Researcher: Which surface does the binder cover? The target is a CTP/GMP synthase operon protein from Halobacteria, possibly just one domain of it, and the binder is a nanobody.

Target sequence: MQVIVAGADESEIADPIDAEGHDVTAIDVADGTSLADAGIENTDVYLLTEMAQATSIAVAKDHNPDVRVVVYAEGSLPEFATRQADLVIDPALLDPEAVAEELA

Starting nanobody: QVQLVESGGGLVQAGGSLRLSCAASGRTFEIHYAAWFRRAPGKEREFVAAIIWDGGRTYYTDSVKGRFTISRDHAKNTVSLQMNSLRPEDTAVYYCAADLDENYLTLENLSWGQGTRVTVSA

This is the structural model for those sequences.
């Protein structure tokens, strides 16, 4: 799969996703330009690692309405974004390796 | 509404075994995530083990791998933690947690039990 990992990725989830054989593109700040440059239009999974960047979910879906959105971050997803995410996981409940396995 | 009740705690000597059980009482639900956490005296609650997707996959913290086994009985709607080769550092209150919403695995959405005490003496 083609996966974009957005944010600081403090849990380092990009590494086990890459180890599962997916094509991972990591970006720090997700906006319309960086998502387009990362290939969001051809991406299977958009994985957000920071709740503070939750507005990027709408931007990702605007470029690719079929993208699967996964949020892997502490805290609460703002209410404006709750219906746009397909999967929301607190890192305290599943570690990065477990999540990477479940993406497959 | 799901209510979780833990049982099976107690006092055991180092090297011994205990089996914890967590029953979901009230309505029968499809439990998509169930886990055990523990809190030792003076410490924060820590993850111990999880089981997801009707027993398809299990995950463990490093300190218990090979010693603890999480399992689920779908017919009884229970989750168990078999604890072997117990050590004094396993002494803690053990909490069962379950999430009924497979899409939102967050701390706020978990149902928690009241806890069962495990004491491992030297």
């Amino acid at each position: 799969m083609q996966v974009i990992v957005a944010g600081a990725d403090e849990s380092e989830i990009a590494d086990p996703i890459d180890a599962e054989g997916h094509d991972v593109t990591a970006i720090d700040v997700a906006d319309g330009t960086s998502l387009a440059d990362a290939g969001i239009e051809n991406t299977d999974v958009y994985l957000l690692t920071e709740m503070a960047q939750a507005t990027s979910i709408a931007v990702a879906k605007d470029h690719n309405p079929d993208v699967r959105v996964v949020v892997y971050a502490e805290g609460s997803l703002p209410e404006f974004a709750t219906r746009q995410a397909d999967l929301v996981i607190d890192p305290a409940l599943l570690d990065p390796e477990a999540v990477a396995e479940e993406l497959a | 509404q799901v209510q979780l009740v833990e049982s099976g705690g107690g006092l055991v000597q180092a090297g011994g075994s205990l089996r914890l059980s967590c029953a979901a009482s009230g309505r029968t639900f499809e439990i998509h995530y169930a886990a055990w956490f523990r809190r030792a005296p003076g410490k924060e609650r820590e993850f111990v083990a999880a089981i997801i997707w009707d027993g398809g996959r299990t995950y463990y913290t490093d300190s218990v791998k090979g010693r603890f086994t999480i399992s689920r009985d779908h017919a009884k709607n229970t989750v168990s933690l078999q604890m072997n080769s117990l050590r004094p550092e396993d002494t803690a209150v053990y909490y069962c947690a379950a999430d009924l919403d497979e899409n939102y695995l967050t701390l706020e959405n978990l149902s928690w039990g009241q806890g069962t005490r495990v004491t491992v003496s030297a």

Modeller: It covers a strand near the target's C-terminus, the loop after it and the acidic helix that follows. All structures and binding effects here are computed, not measured. With each chain numbered sequentially, rather than by an antibody scheme, CDR3 runs along target V88 to D90, CDR1 and CDR3 meet the loop at target L93 and L94, and CDR2 faces the helix at target A98, E101 and E102.

Researcher: What does the first trial, R57I in CDR2, do?

Modeller: Computed binding goes down. Binder R57 lies against target E102 and forms a salt bridge with it, while the isoleucine variant cannot be placed reliably. The likely cost is losing a positive charge beside an acidic helix. The starting design remains the running best.

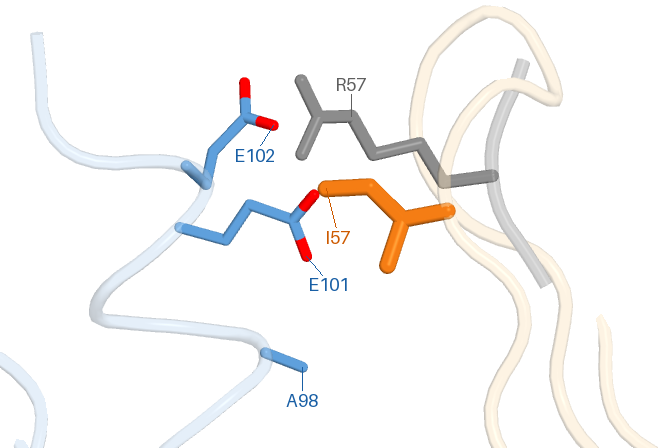
R57I is shown with target A98, E101 and E102, with the old side chain gray, the new one orange and target residues blue. In every panel, a dashed line is a polar contact in that particular model; only those that persist from model to model count as bonds in the text.

Researcher: And Y33L, in CDR1?

Modeller: It sends computed binding down sharply. Binder Y33 rests on target L93 and L94 and hydrogen bonds to the backbone of L93. The variant has no dependable pose, but leucine lacks both the broad ring and the hydroxyl, so hydrophobic character alone seems insufficient here.

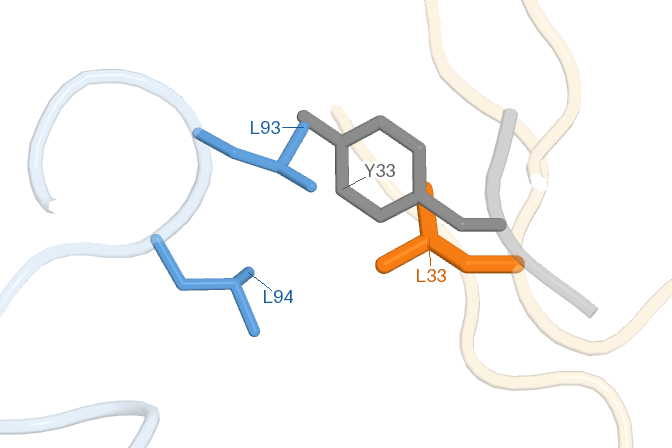
Y33L is shown with target L93 and L94.

Researcher: How does L110Y in CDR3 fare?

Modeller: Computed binding goes down a long way. Binder L110 makes a nonpolar contact with target L93, and with tyrosine the arrangement of the complex becomes uncertain. A larger, rigid side chain with a polar tip may not fit where the leucines meet.

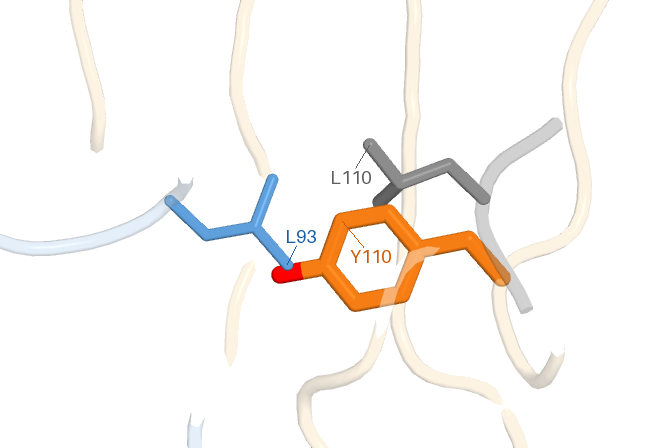
L110Y appears beside target L93.

Researcher: What about N103L, also in CDR3?

Modeller: Computed binding stays about level. Either residue makes a backbone-to-backbone hydrogen bond with target V88, which probably explains why the side chain matters little. Binder Y59 loses its hydrogen bond to target E101 at no evident cost. The substitution is not kept.

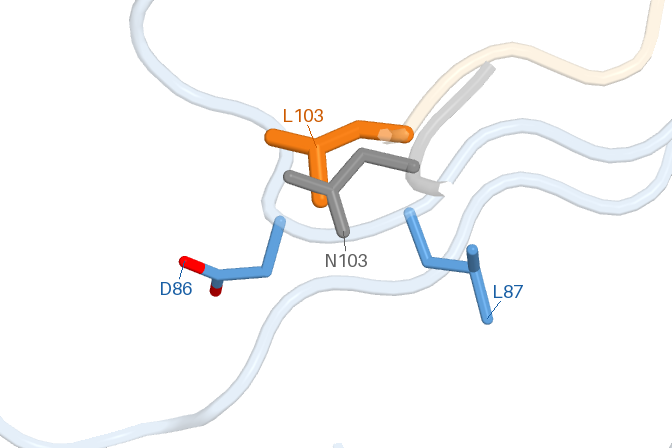
N103L is drawn with target D86 and L87.

Researcher: What happens with L107H, further along that loop?

Modeller: Computed binding goes down. Binder L107 sits against target D90 and L93, and the histidine variant has no trustworthy placement. A polar ring is plausibly a poorer partner for the target's leucine, even with an aspartate nearby.

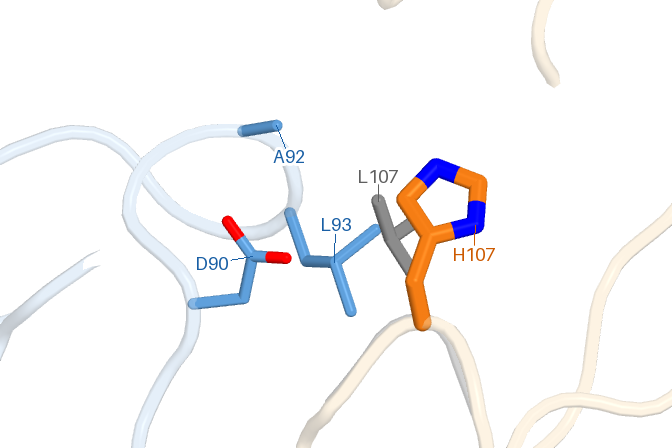
L107H is shown with target D90, A92 and L93.

Researcher: And G55S in CDR2?

Modeller: Computed binding goes up. The glycine has no stable contact with the target, whereas serine just reaches target E102, and binder W53 loses its contact with that glutamate. A small hydroxyl group may suit this acidic surface, or serine may shift the loop, but so faint a contact does not settle the cause. G55S is carried forward in the new running best.

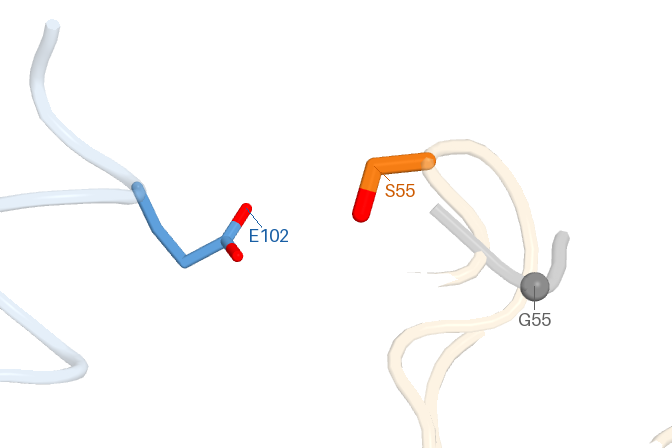
G55S is shown near target E102, with the old binder laid onto the new pose.

Researcher: On that background, what does E108L in CDR3 do?

Modeller: Computed binding goes down steeply. Binder E108 hydrogen bonds to target S76 in the starting design but only grazes it in the running best, and the variant yields no reliable pose. That light contact does not explain so large a loss. Perhaps the glutamate supports the shape of CDR3, or the position needs a residue comfortable in water.

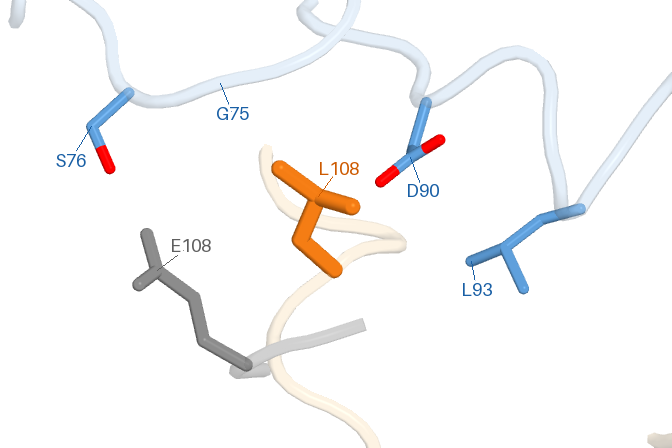
E108L is shown with target G75, S76, D90 and L93, with the variant laid onto the earlier design's pose.

Researcher: What comes of Y104H and T106S together in CDR3?

Modeller: The pair takes computed binding down. Binder Y104 lies against target T82 and V88 and hydrogen bonds to the T82 backbone, while histidine keeps only the V88 contact. Binder T106 brushes target V88, D90 and L93, and serine no longer reaches V88. The lost hold on target T82 is a plausible cause, but this trial cannot separate the substitutions.

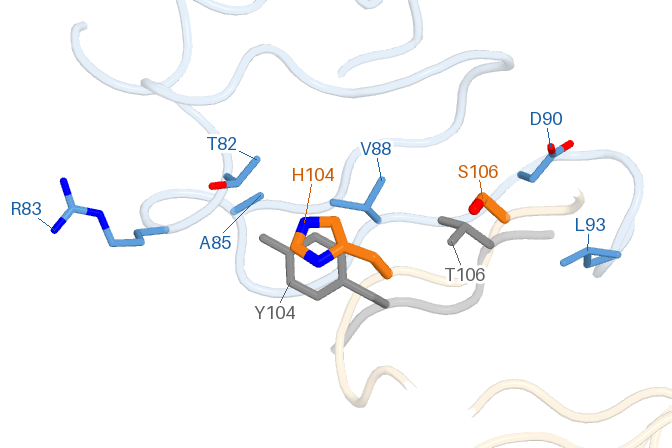
Y104H and T106S appear with target T82, R83, A85, V88, D90 and L93.

Researcher: And E102D, at the binder's own E102 in CDR3?

Modeller: Computed binding is essentially unchanged. The glutamate only skims target L87, and the shorter aspartate keeps the charge but makes no lasting contact. That touch appears to contribute little, and the running best retains glutamate.

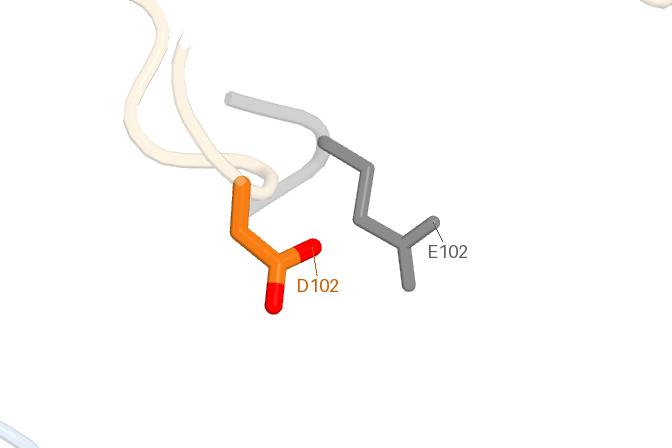
The binder's E102D is shown with no target residue close enough to be drawn.

Researcher: How does L107D in CDR3 turn out?

Modeller: Computed binding goes down heavily. Where leucine rests on target D90 and L93, aspartate leaves the complex without a credible pose. It would remove nonpolar surface and put a negative charge beside target D90. Together with histidine, this suggests that the position prefers a hydrophobic side chain and tolerates an acid especially badly.

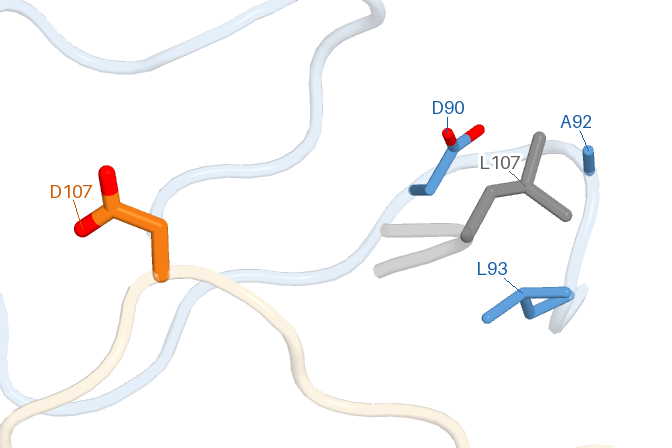
L107D is shown with target D90, A92 and L93, with the variant laid onto the earlier design's pose.

Researcher: What about Y104R in the same loop?

Modeller: With this one, computed binding goes up. Arginine gives up tyrosine's packing against target T82 but keeps the hydrogen bond to its backbone and the contact with target V88. It also hydrogen bonds to the backbone of target A85. A long, flexible side chain tipped with donors suits backbone carbonyls, which probably accounts for the gain. Y104R joins G55S in the running best.

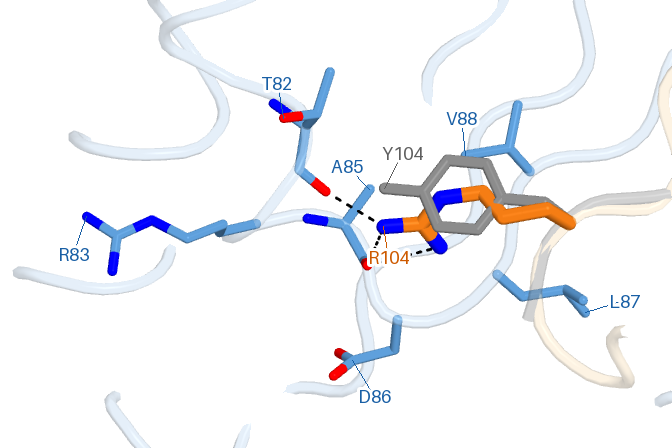
Y104R is drawn with target T82, R83, A85, D86, L87 and V88.

Researcher: What does Y33L in CDR1 do in this newer design?

Modeller: Computed binding again goes far down. The tyrosine still covers target L93 and L94 and bonds to the L93 backbone, and the leucine variant again cannot be positioned with confidence. The gains elsewhere apparently do not make this tyrosine dispensable.

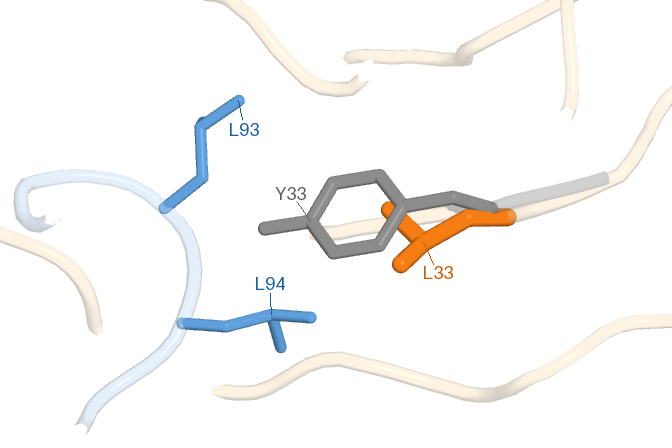
Y33L appears beside target L93 and L94.

Researcher: And H32Y in CDR1 combined with W53R in CDR2?

Modeller: Computed binding goes up. Binder Y32 lightly touches target E102, where histidine has no stable contact, and neither residue at binder position 53 holds the target steadily. Elsewhere, binder I52 gains packing against target E102, binder S55 hydrogen bonds to it, and binder L107 reaches target A92. Binder F37 and L105 lose contact with target L93, and binder Y59 loses its hydrogen bond to target E101.

The loops may settle better around the helix, and extra positive charge may suit an acidic target, but neither substitution can be credited alone. Both enter the running best.

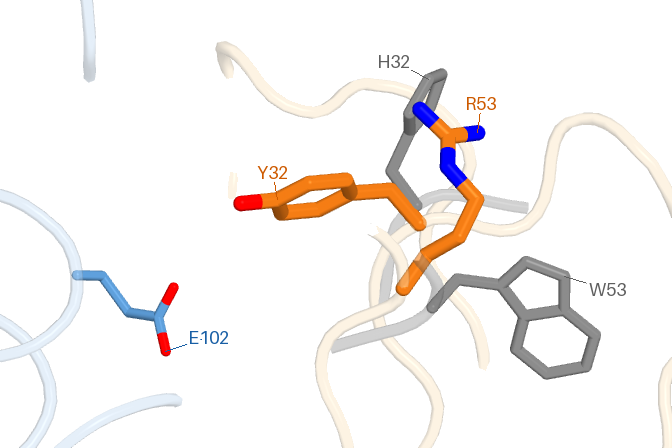
H32Y and W53R are shown with target E102.

Researcher: What follows from Y59A in CDR2?

Modeller: Computed binding goes down by a wide margin. Binder Y59 spans target L94, A98 and E102 and hydrogen bonds to E102, while alanine keeps none of this. Binder R57 gains a salt bridge with target D95 and contact with target A98, but loses its bond to the backbone of target E101. Binder L105 picks up target L94, while binder I52 and L107 let go of target E102 and A92, respectively. The rearrangement seems unable to replace a ring that bridges the target's loop and helix.

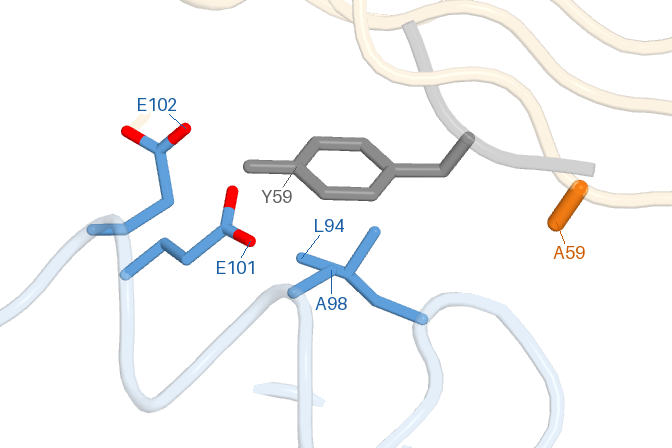
Y59A is drawn with target L94, A98, E101 and E102.

Researcher: How about D99A, at the start of CDR3?

Modeller: It moves computed binding up. The aspartate only grazes target L93, and alanine makes no persistent contact. However, the binder's framework residues F37 and F47 now meet target L93, and binder T106 settles against target V88. The benefit looks indirect: removing a charge beside the target's leucine may let nonpolar groups close around it. D99A is added to the running best.

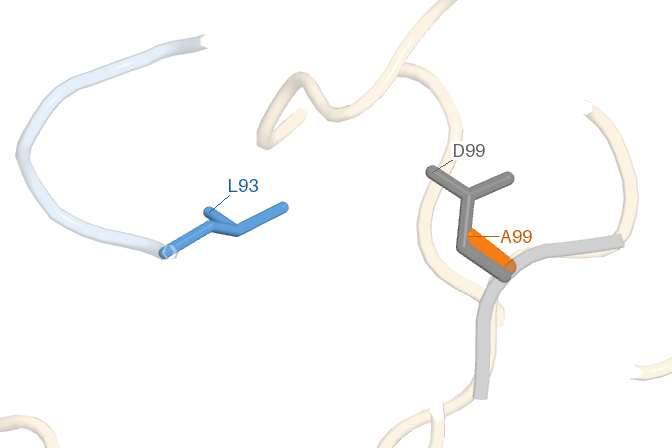
D99A appears near target L93.

Researcher: And R104V in CDR3?

Modeller: Computed binding goes down. Arginine's hydrogen bonds to the backbones of target T82 and A85 disappear, and valine scarcely reaches target V88. Binder F47 also comes away from target L93, and binder T106 from target V88. Across tyrosine, histidine, arginine and valine, the pattern suggests that this position needs enough length to donate a hydrogen bond to the target's backbone.

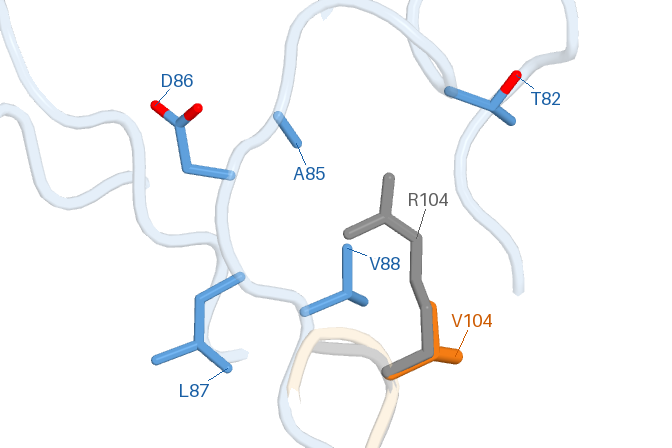
R104V is shown with target T82, A85, D86, L87 and V88.

Researcher: What does L105V, next door, do?

Modeller: Here too, computed binding goes down. The main-chain hydrogen bonds with target V88 and D90 survive, but valine rests against target L93 instead of I89, and binder F47 loses its contact with target L93. Leucine's extra reach toward the strand probably matters even when the backbone pairing is intact, and the running best keeps it.

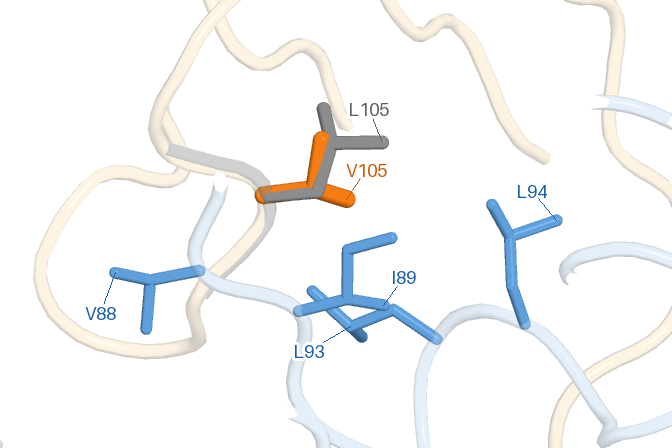
L105V is drawn with target V88, I89, L93 and L94.

Researcher: Which design is best overall?

Modeller: The one carrying H32Y, W53R, G55S, D99A and Y104R. Its computed binding is far above the starting design's, and its interface is predicted with confidence.

Final nanobody: QVQLVESGGGLVQAGGSLRLSCAASGRTFEIYYAAWFRRAPGKEREFVAAIIRDSGRTYYTDSVKGRFTISRDHAKNTVSLQMNSLRPEDTAVYYCAAALDENRLTLENLSWGQGTRVTVSA

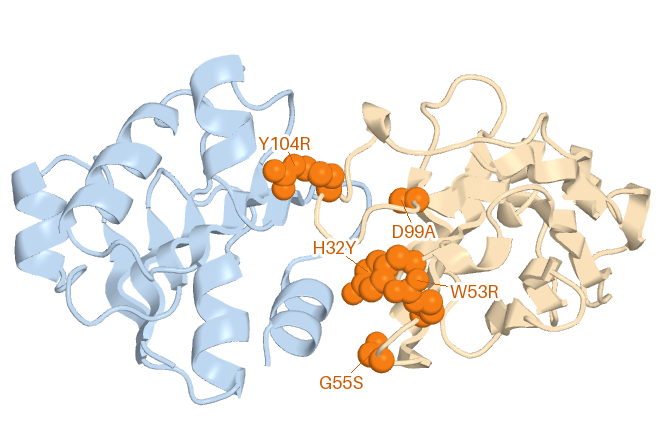
The whole final complex is shown with the target pale blue, the binder pale orange and the side chains that differ from the start as orange spheres.

Researcher: So what does this target want from a binder?

Modeller: Along the strand, the predictions favor backbone pairing from binder positions 103 and 105 to target V88 and D90. Binder position 103 accepts asparagine or leucine, while 105 does better with leucine than valine. At binder 104 they favor a long hydrogen bond donor, with arginine ahead of tyrosine.

Around target L93 and L94, they favor a close-fitting, largely nonpolar surface built from binder Y33, F37, F47, L107 and L110, with the tyrosine also bonding to the target's backbone and alanine in place of aspartate at binder 99. At the acidic helix, they favor positive charge and hydroxyl groups: binder R57 for salt bridges with target E101 and E102, and binder S55 and Y59 for hydrogen bonds to target E102, with binder Y59 and I52 supplying packing.

The predictions argue against trading the tyrosines at binder 33 and 59 for smaller nonpolar residues, removing the charge at 57, shortening 104 or 105, putting a polar or acidic residue at 107, or placing a bulky ring at 110. They also favor glutamate over leucine at binder 108, although its contacts do not show why.